# Designing a minibinder against a HIT domain-containing protein

The target is a HIT domain-containing protein.

Target sequence: MTNPAYDPDNIFAKILKGEIPSVKLYEDDDTLAFMDVMPQATGHLLVIPKAASRNMLDADPAVLSRLMPMVQKLAVAAKEAFDADGVSVAQFNEAAAGQTVNHLHFHIIPRHEGVPLKAHAGKMEDIEVLKANAEKIKAAL

Starting binder: GSSKERWVKVFRKDGKTYLNIYATEEDLWMLFNLLVAEKLKVDVKKPEKIDGQHLITAEVKEKEVDKIVEIAKKNGFKEL

Here is the predicted structure of the unmutated complex.
Amino acid sequence: MTNPAYDPDNIFAKILKGEIPSVKLYEDDDTLAFMDVMPQATGHLLVIPKAASRNMLDADPAVLSRLMPMVQKLAVAAKEAFDADGVSVAQFNEAAAGQTVNHLHFHIIPRHEGVPLKAHAGKMEDIEVLKANAEKIKAAL
Amino acid sequence: GSSKERWVKVFRKDGKTYLNIYATEEDLWMLFNLLVAEKLKVDVKKPEKIDGQHLITAEVKEKEVDKIVEIAKKNGFKEL
Repeated sequence: MTNPAYDPDNIFAKILKGEIPSVKLYEDDDTLAFMDVMPQATGHLLVIPKAASRNMLDADPAVLSRLMPMVQKLAVAAKEAFDADGVSVAQFNEAAAGQTVNHLHFHIIPRHEGVPLKAHAGKMEDIEVLKANAEKIKAAL
Repeated sequence: GSSKERWVKVFRKDGKTYLNIYATEEDLWMLFNLLVAEKLKVDVKKPEKIDGQHLITAEVKEKEVDKIVEIAKKNGFKEL
């Protein structure tokens, strides 16, 4: 079974093209990281490849190889930035497994003992909080 | 899918202004990225799932509600 074709009009593709704004915290030739505007925990961020990859099931392994060191670096930085007890790193493939945007993305979510995740769509965060949190993560990179 | 509809509806209760938002998670992410960039506030009170989509009840400032609805409509949301 093959994955469905990549749709270039998904929101993360639009963010990469500059059509939808984002609170960016890291960018290089291959990778963009930005704050999730509906955070499930303080400091929730997303890491995406610039390559048009739908998810892990058919992504070029070279794309994955270049992306994962940056995911690691950002997870370490996010843990430090928020004095977190741990970090969740999550990636989902297809709607049945929870994928809602069909552009490969990793969630990096700082976690504190005793603090549950917020529900999906349970919060829209203020831009000043997102910017401040982004600056904390950048300082720990 | 066949359930491509996305809409917003303003209602007022007990002196407060609310917005119901019905959308896929992706379209909600799009809307919220746009609203965040405009420094508009949406205080989610009740996130629900109906027919595989989000139905959000949120409190908004009365002075901001027209601009929030305008942004939603420019981006394919209907106003009910």

Every structure and binding outcome here comes from a model, and none has been measured.

## Lys39→Ile/Lys41→Gln/Pro47→Asp

What happens when the binder gives up two loop lysines and a strand proline? Predicted affinity decreases sharply. Lys39 rests against target Ile127, whereas isoleucine finds no steady partner. Gln41 hydrogen-bonds to target Asp126 but cannot reproduce the lysine's salt bridge, and Asp47 loses the proline's contact with target Gly122. Any of these losses could contribute.

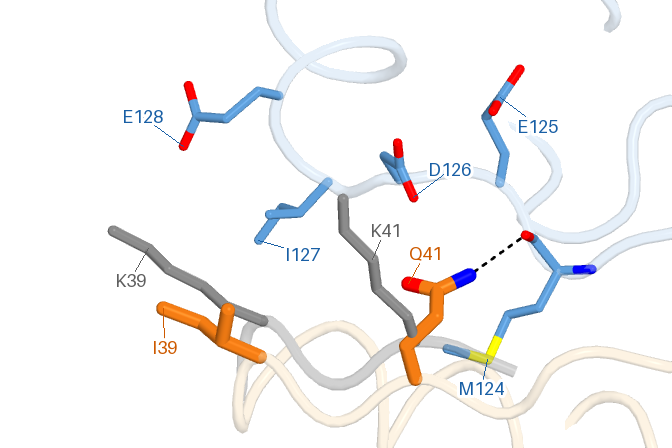
Lys41→Gln and Lys39→Ile near target Met124, Asp126 and Ile127, with old side chains in gray, new ones in orange and target residues in blue. These views use one predicted model apiece and draw its polar contacts as dashes; the text goes by what most predictions agree on, which may be fewer bonds.

## Glu25→Tyr/Trp29→Tyr

How do two tyrosines fare in the binder's first helix? They are predicted to stabilize the complex. Glu25 touches target Thr100 and hydrogen-bonds to His120; tyrosine gives up that bond but packs against both, plus Met38 and Ala121. Tyr29 keeps the tryptophan's hydrogen bond to target Asp36 and its packing on Phe12 and Met38, trading Val101 for Val37. Broader packing at 25 may explain the gain, though neither mutation is tested alone. This design becomes the parent sequence.

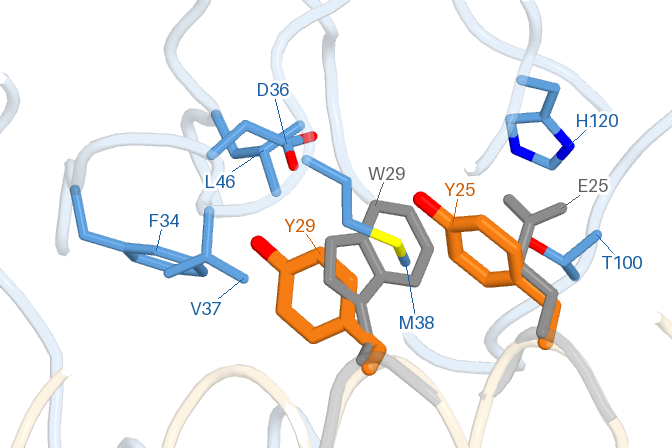
Trp29→Tyr and Glu25→Tyr with target Asp36, Val37, Met38, Thr100 and His120.

## Asn33→Leu/Val36→Met

Does the same helix benefit from larger hydrophobic side chains? This variant scores far below the parent sequence. Leu33 adds target Ile15 to the asparagine's partners, Ile20 and Val37. Met36 keeps target Ile127 but exchanges Val37 and Met124 for Val23. Binder Tyr29 also leaves target Phe12, suggesting that the extra bulk shifts the helix.

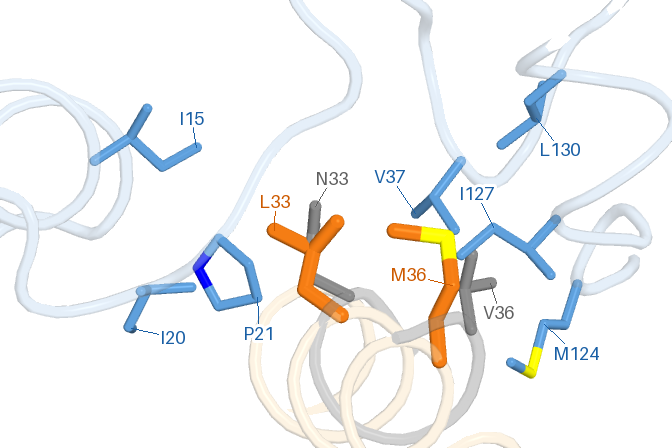
Val36→Met and Asn33→Leu among target Ile15, Ile20, Val37, Met124 and Ile127.

## Met30→Leu/Pro47→Asn

What about leucine in the helix and asparagine in the strand? The pair is predicted to diminish binding greatly. Met30 spans target Ile11 and Ile20, while leucine reaches only Ile11. Asn47 swaps packing on target Gly122 for a hydrogen bond to the Ala121 backbone, and binder Val44 and His54 lose contacts along that same target loop. Proline's rigidity may help hold this edge in place.

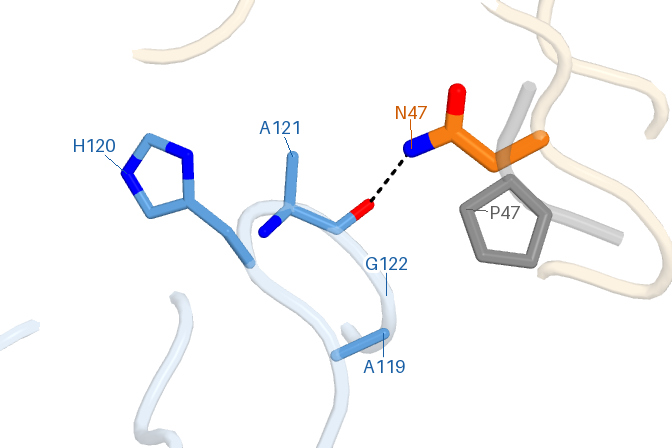
Pro47→Asn beside target His120, Ala121 and Gly122.

## Met30→Thr/Leu40→Ile

And if position 30 becomes threonine while a loop leucine becomes isoleucine? Predicted affinity is essentially unchanged, and the parent sequence stays. Thr30 keeps target Ile11 and loses Ile20, while residue 40 only grazes target Met124 either way. Since Leu30 also loses Ile20, this points toward Asn47 as the previous step's problem. The salt bridge from binder Lys41 to target Asp126 disappears too, so it seems dispensable here.

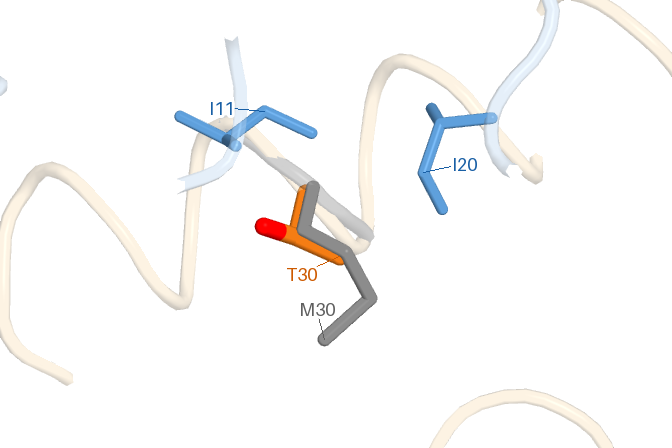
Met30→Thr next to target Ile11 and Ile20.

## Tyr25→Trp/Val36→Leu/His54→Gln

What follows from enlarging two helix residues and replacing a strand histidine? By the model, the variant is much less likely to bind. Trp25 adds target Val101, and Leu36 keeps the valine's partners, but Gln54 loses the histidine's contact with target Ala121. Binder Leu28, Tyr29 and Leu35 come away from target Met38, Phe12 and Met124, respectively. The larger side chains may be prying their neighbors loose.

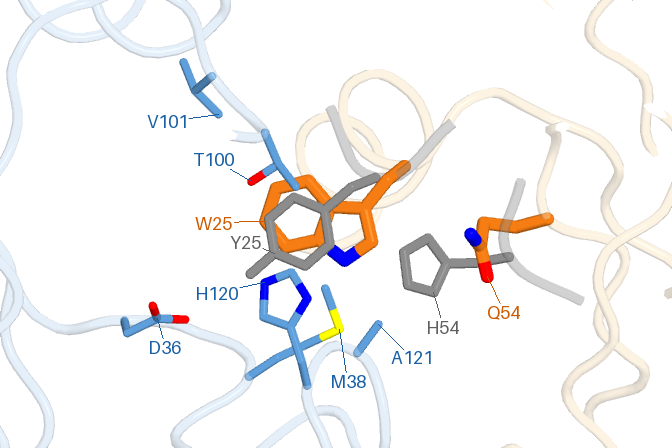
Tyr25→Trp and His54→Gln near target Met38, Thr100, Val101, His120 and Ala121.

## Asn33→Phe/Leu35→Val/Pro47→Phe

How does the interface respond to two phenylalanines and a shortened leucine? They are predicted to destabilize the complex severely. Phe33 gains target Ile15 and Phe34, Val35 retains target Met124, and Phe47 shifts from target Gly122 to Ala121. Meanwhile binder Glu26, Leu28 and His54 lose contacts. As with Leu33, touching more of the target may come at the expense of the overall fit.

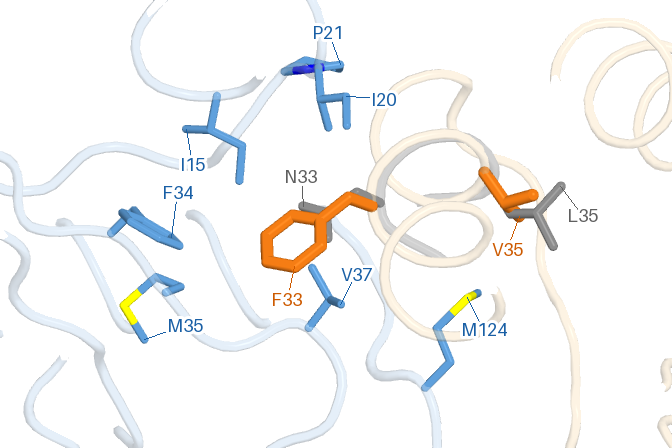
Asn33→Phe and Leu35→Val with target Ile15, Ile20, Phe34, Val37 and Met124.

## Lys41→Asp/Pro47→Leu

What if the loop's charge is reversed at 41 and leucine takes over at 47? Predicted affinity decreases steeply. Asp41 loses the salt bridge to target Asp126 and may repel that acidic residue. Leu47 leaves target Gly122 and merely brushes His120 and Ala121. Binder Val44 and His54 again lose contacts with that loop, as they do with Asn47.

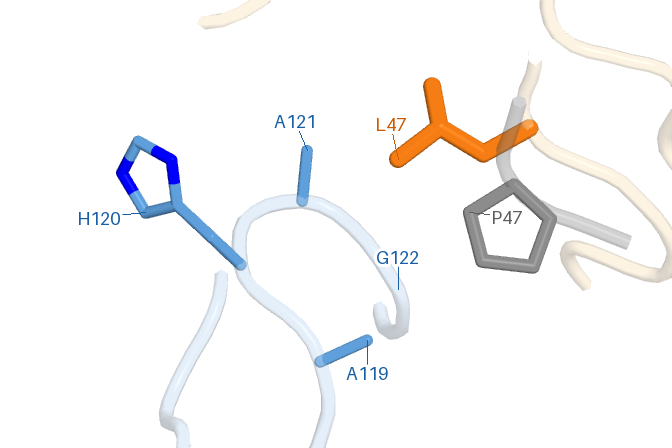
Pro47→Leu alongside target His120, Ala121 and Gly122.

## Leu28→Ala/Met30→Phe

Can the helix trade bulk at 28 for bulk at 30? The result scores well below the parent sequence. Ala28 loses the leucine's contact with target Met38, and binder Tyr25 loses Met38 as well. Phe30 touches the same target isoleucines as methionine. Uncovering the hydrophobic Met38 is a plausible cost, although the ring at 30 could share the blame.

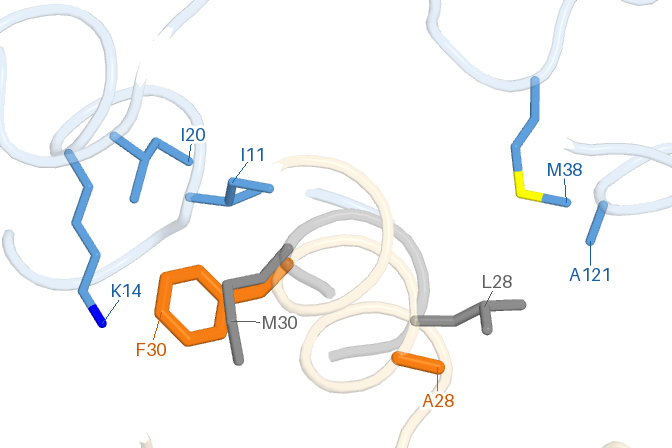
Met30→Phe and Leu28→Ala near target Ile11, Ile20 and Met38.

## Leu34→Phe/Val44→His

What do rings do at these helix and strand positions? They are predicted to diminish binding. Phe34 keeps the leucine's partners, target Ile20 and Pro21. His44 gains a hydrogen bond to the backbone of target Gly122 but drops Lys123, and binder Leu28 and Leu35 lose their target methionines. The new bond apparently does not repay the lost packing.

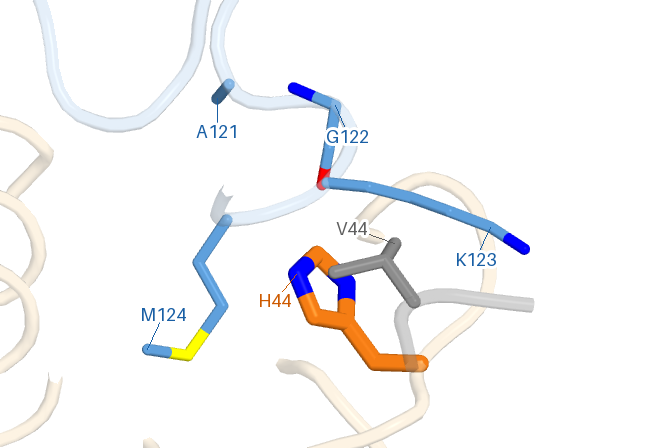
Val44→His beside target Gly122 and Lys123.

## Glu26→Val/Leu28→Ile/Leu34→Lys

How does the helix take two branched residues and a lysine? Predicted affinity decreases drastically, and the model cannot place the binder reliably. In the parent sequence, Glu26 hydrogen-bonds to the backbone of target Ile11, which a valine side chain cannot do. Ile28 changes the shape offered to target Met38, and Lys34 would bring charge to the nonpolar Ile20 and Pro21. These explanations are inferred from the parent structure.

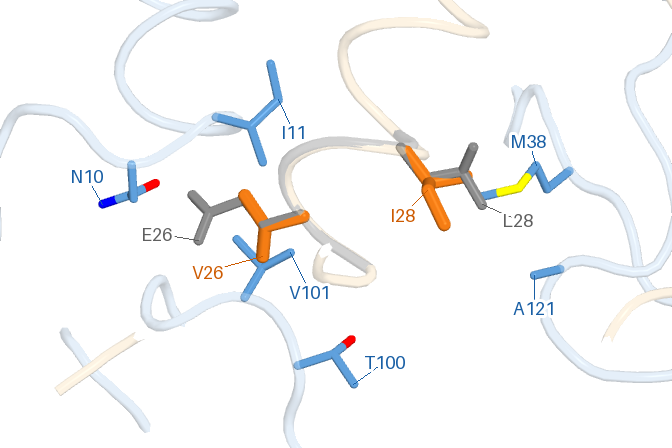
Glu26→Val and Leu28→Ile laid onto the parent pose, near target Asn10, Ile11 and Met38.

## Tyr29→Gly/Asn33→Phe

Can an aromatic ring move one helical turn along? This variant is far less likely to bind, by the model, and has no dependable pose. Glycine removes the side chain that meets target Phe12, Asp36, Val37 and Met38, and it tends to weaken helices. Phe33 may add crowding near target Ile20 and Val37.

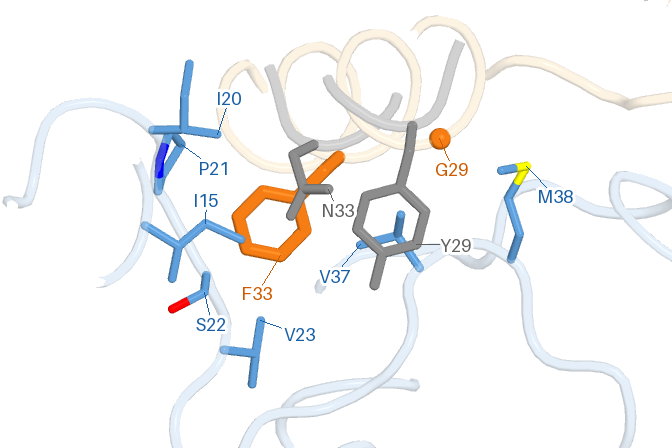
Asn33→Phe and Tyr29→Gly laid onto the parent pose, with target Ile20, Val37 and Met38.

## Leu28→Phe/Met30→Tyr/Lys41→Glu

What comes of two helix aromatics and an acidic loop residue? The design scores far below the parent sequence, with its position on the target uncertain. The rings replace flexible side chains lying against target Met38, Ile11 and Ile20, and may fit poorly. Glu41, like Asp41, would confront target Asp126 with a like charge.

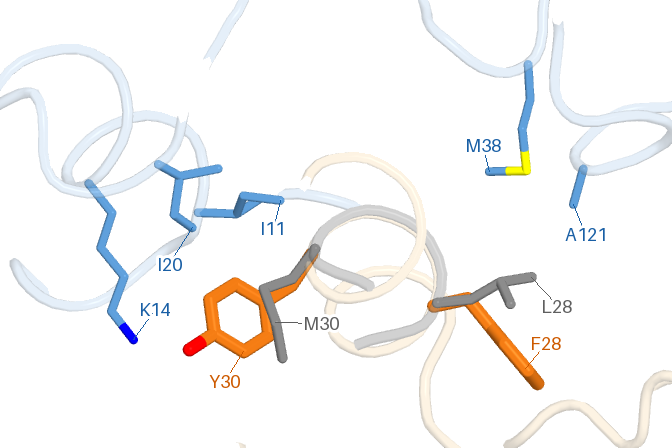
Met30→Tyr and Leu28→Phe near target Ile11, Ile20 and Met38.

## Asn33→Ser/Val42→Leu/Lys49→Met

What if position 33 shrinks while a loop and a strand position change too? The combination is predicted to boost binding. Ser33 only skims target Ile20, Pro21 and Val37. Leu42 keeps the valine's contact with target Met124, and residue 49 has no steady target partner before or after. Binder Tyr29 moves off target Asp36 and hydrogen-bonds to the Val37 backbone, but that bond also appears in poorer variants. Serine may let the helix settle more comfortably, though its effect is not isolated. All three mutations enter the parent sequence.

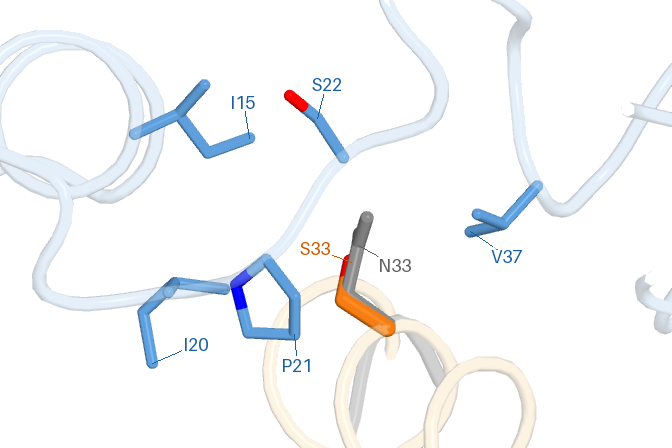
Asn33→Ser among target Ile20, Pro21 and Val37.

## Phe32→Glu/Val36→Leu

How do an acid and a larger branch fare in mid-helix? They are predicted to destabilize the complex substantially. Both keep their target partners, but Glu32 puts a charge against target Met38 and Met124, where a nonpolar ring seems better suited. Binder Leu34, Leu35 and Lys39 lose target Pro21, Met124 and Ile127, respectively. Leu35 also loses Met124 in both earlier steps that enlarge Val36, hinting at limited room.

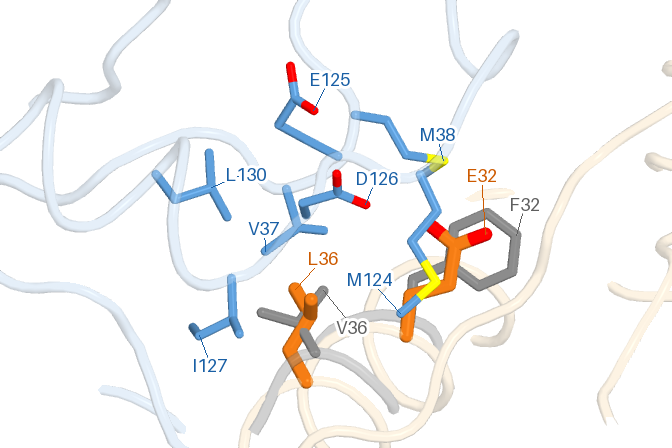
Val36→Leu and Phe32→Glu with target Val37, Met38, Met124 and Ile127.

## Met30→Leu/Pro47→His

What happens when Leu30 is paired with histidine at 47? Predicted affinity decreases. This time leucine keeps both target Ile11 and Ile20. His47 moves from target Gly122 to Ala121, and binder Val44 loses Gly122 as well. That makes the missing proline the likelier cause, in line with its other replacements.

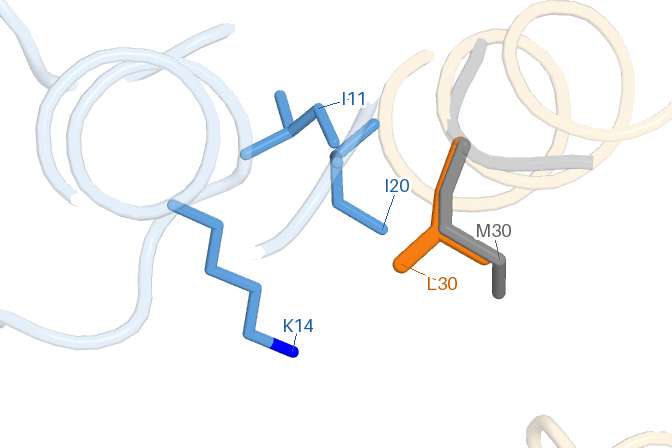
Met30→Leu beside target Ile11 and Ile20.

## Tyr29→Pro/Val36→Thr/Ala37→Tyr

How does the helix respond to proline, threonine and tyrosine together? By the model, it is much less likely to bind, and no trustworthy arrangement emerges. Pro29 removes the tyrosine's packing and hydrogen bond and probably distorts the helix. Thr36 would bring a hydroxyl to target Val37, Met124 and Ile127, while Tyr37 would put a large ring where alanine meets target Pro21.

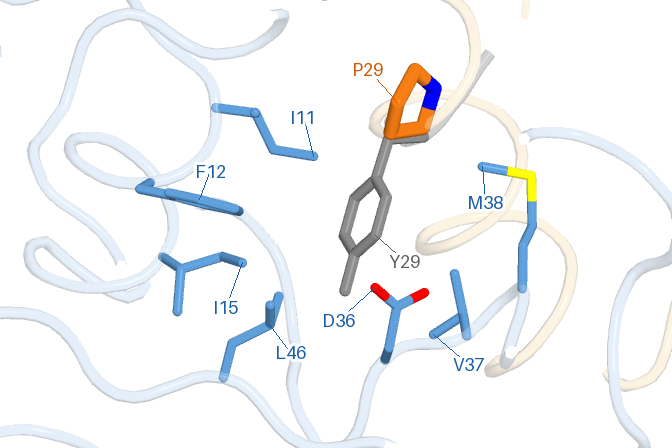
Tyr29→Pro with target Phe12, Asp36, Val37 and Met38.

## The resulting design and what the target wants

The best design carries Glu25→Tyr/Trp29→Tyr/Asn33→Ser/Val42→Leu/Lys49→Met. It scores far above the starting binder, and its modelled interface is confident.

Final binder: GSSKERWVKVFRKDGKTYLNIYATYEDLYMLFSLLVAEKLKLDVKKPEMIDGQHLITAEVKEKEVDKIVEIAKKNGFKEL

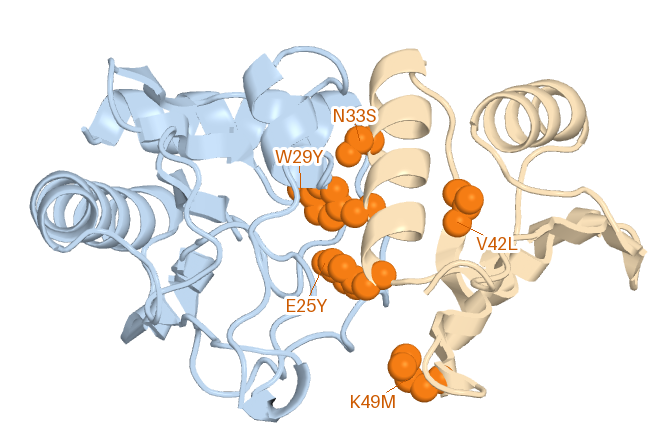
The whole final complex, with the target in pale blue, the binder in pale orange and side chains that differ from the start as orange spheres.

The predictions favor a closely fitted, largely hydrophobic helix, though each preference is inferred from mutations made in groups. Tyrosines suit binder positions 25 and 29, flanking target Met38 and reaching Thr100, His120 and Phe12. Binder Leu28 and Phe32 complete the nonpolar cover over that methionine, while Glu26 hydrogen-bonds to the target's Ile11 backbone.

Farther along the binder, the model favors small residues at 33 and 36, here serine and valine, with Leu34 against target Ile20 and Pro21. Binder Leu35 and Leu42 supply hydrophobic packing on target Met124. Binder Val44 and Pro47 lie against the target loop around Gly122, and Lys41 complements target Asp126, although its salt bridge is not always needed. Position 30 appears more forgiving, accepting threonine.

The predictions disfavor designs with added bulk at binder positions 33 or 36, acids at 32 or 41, glycine or proline at 29, or replacements for Leu28 or Pro47. They reward new contacts mainly when the surrounding packing survives.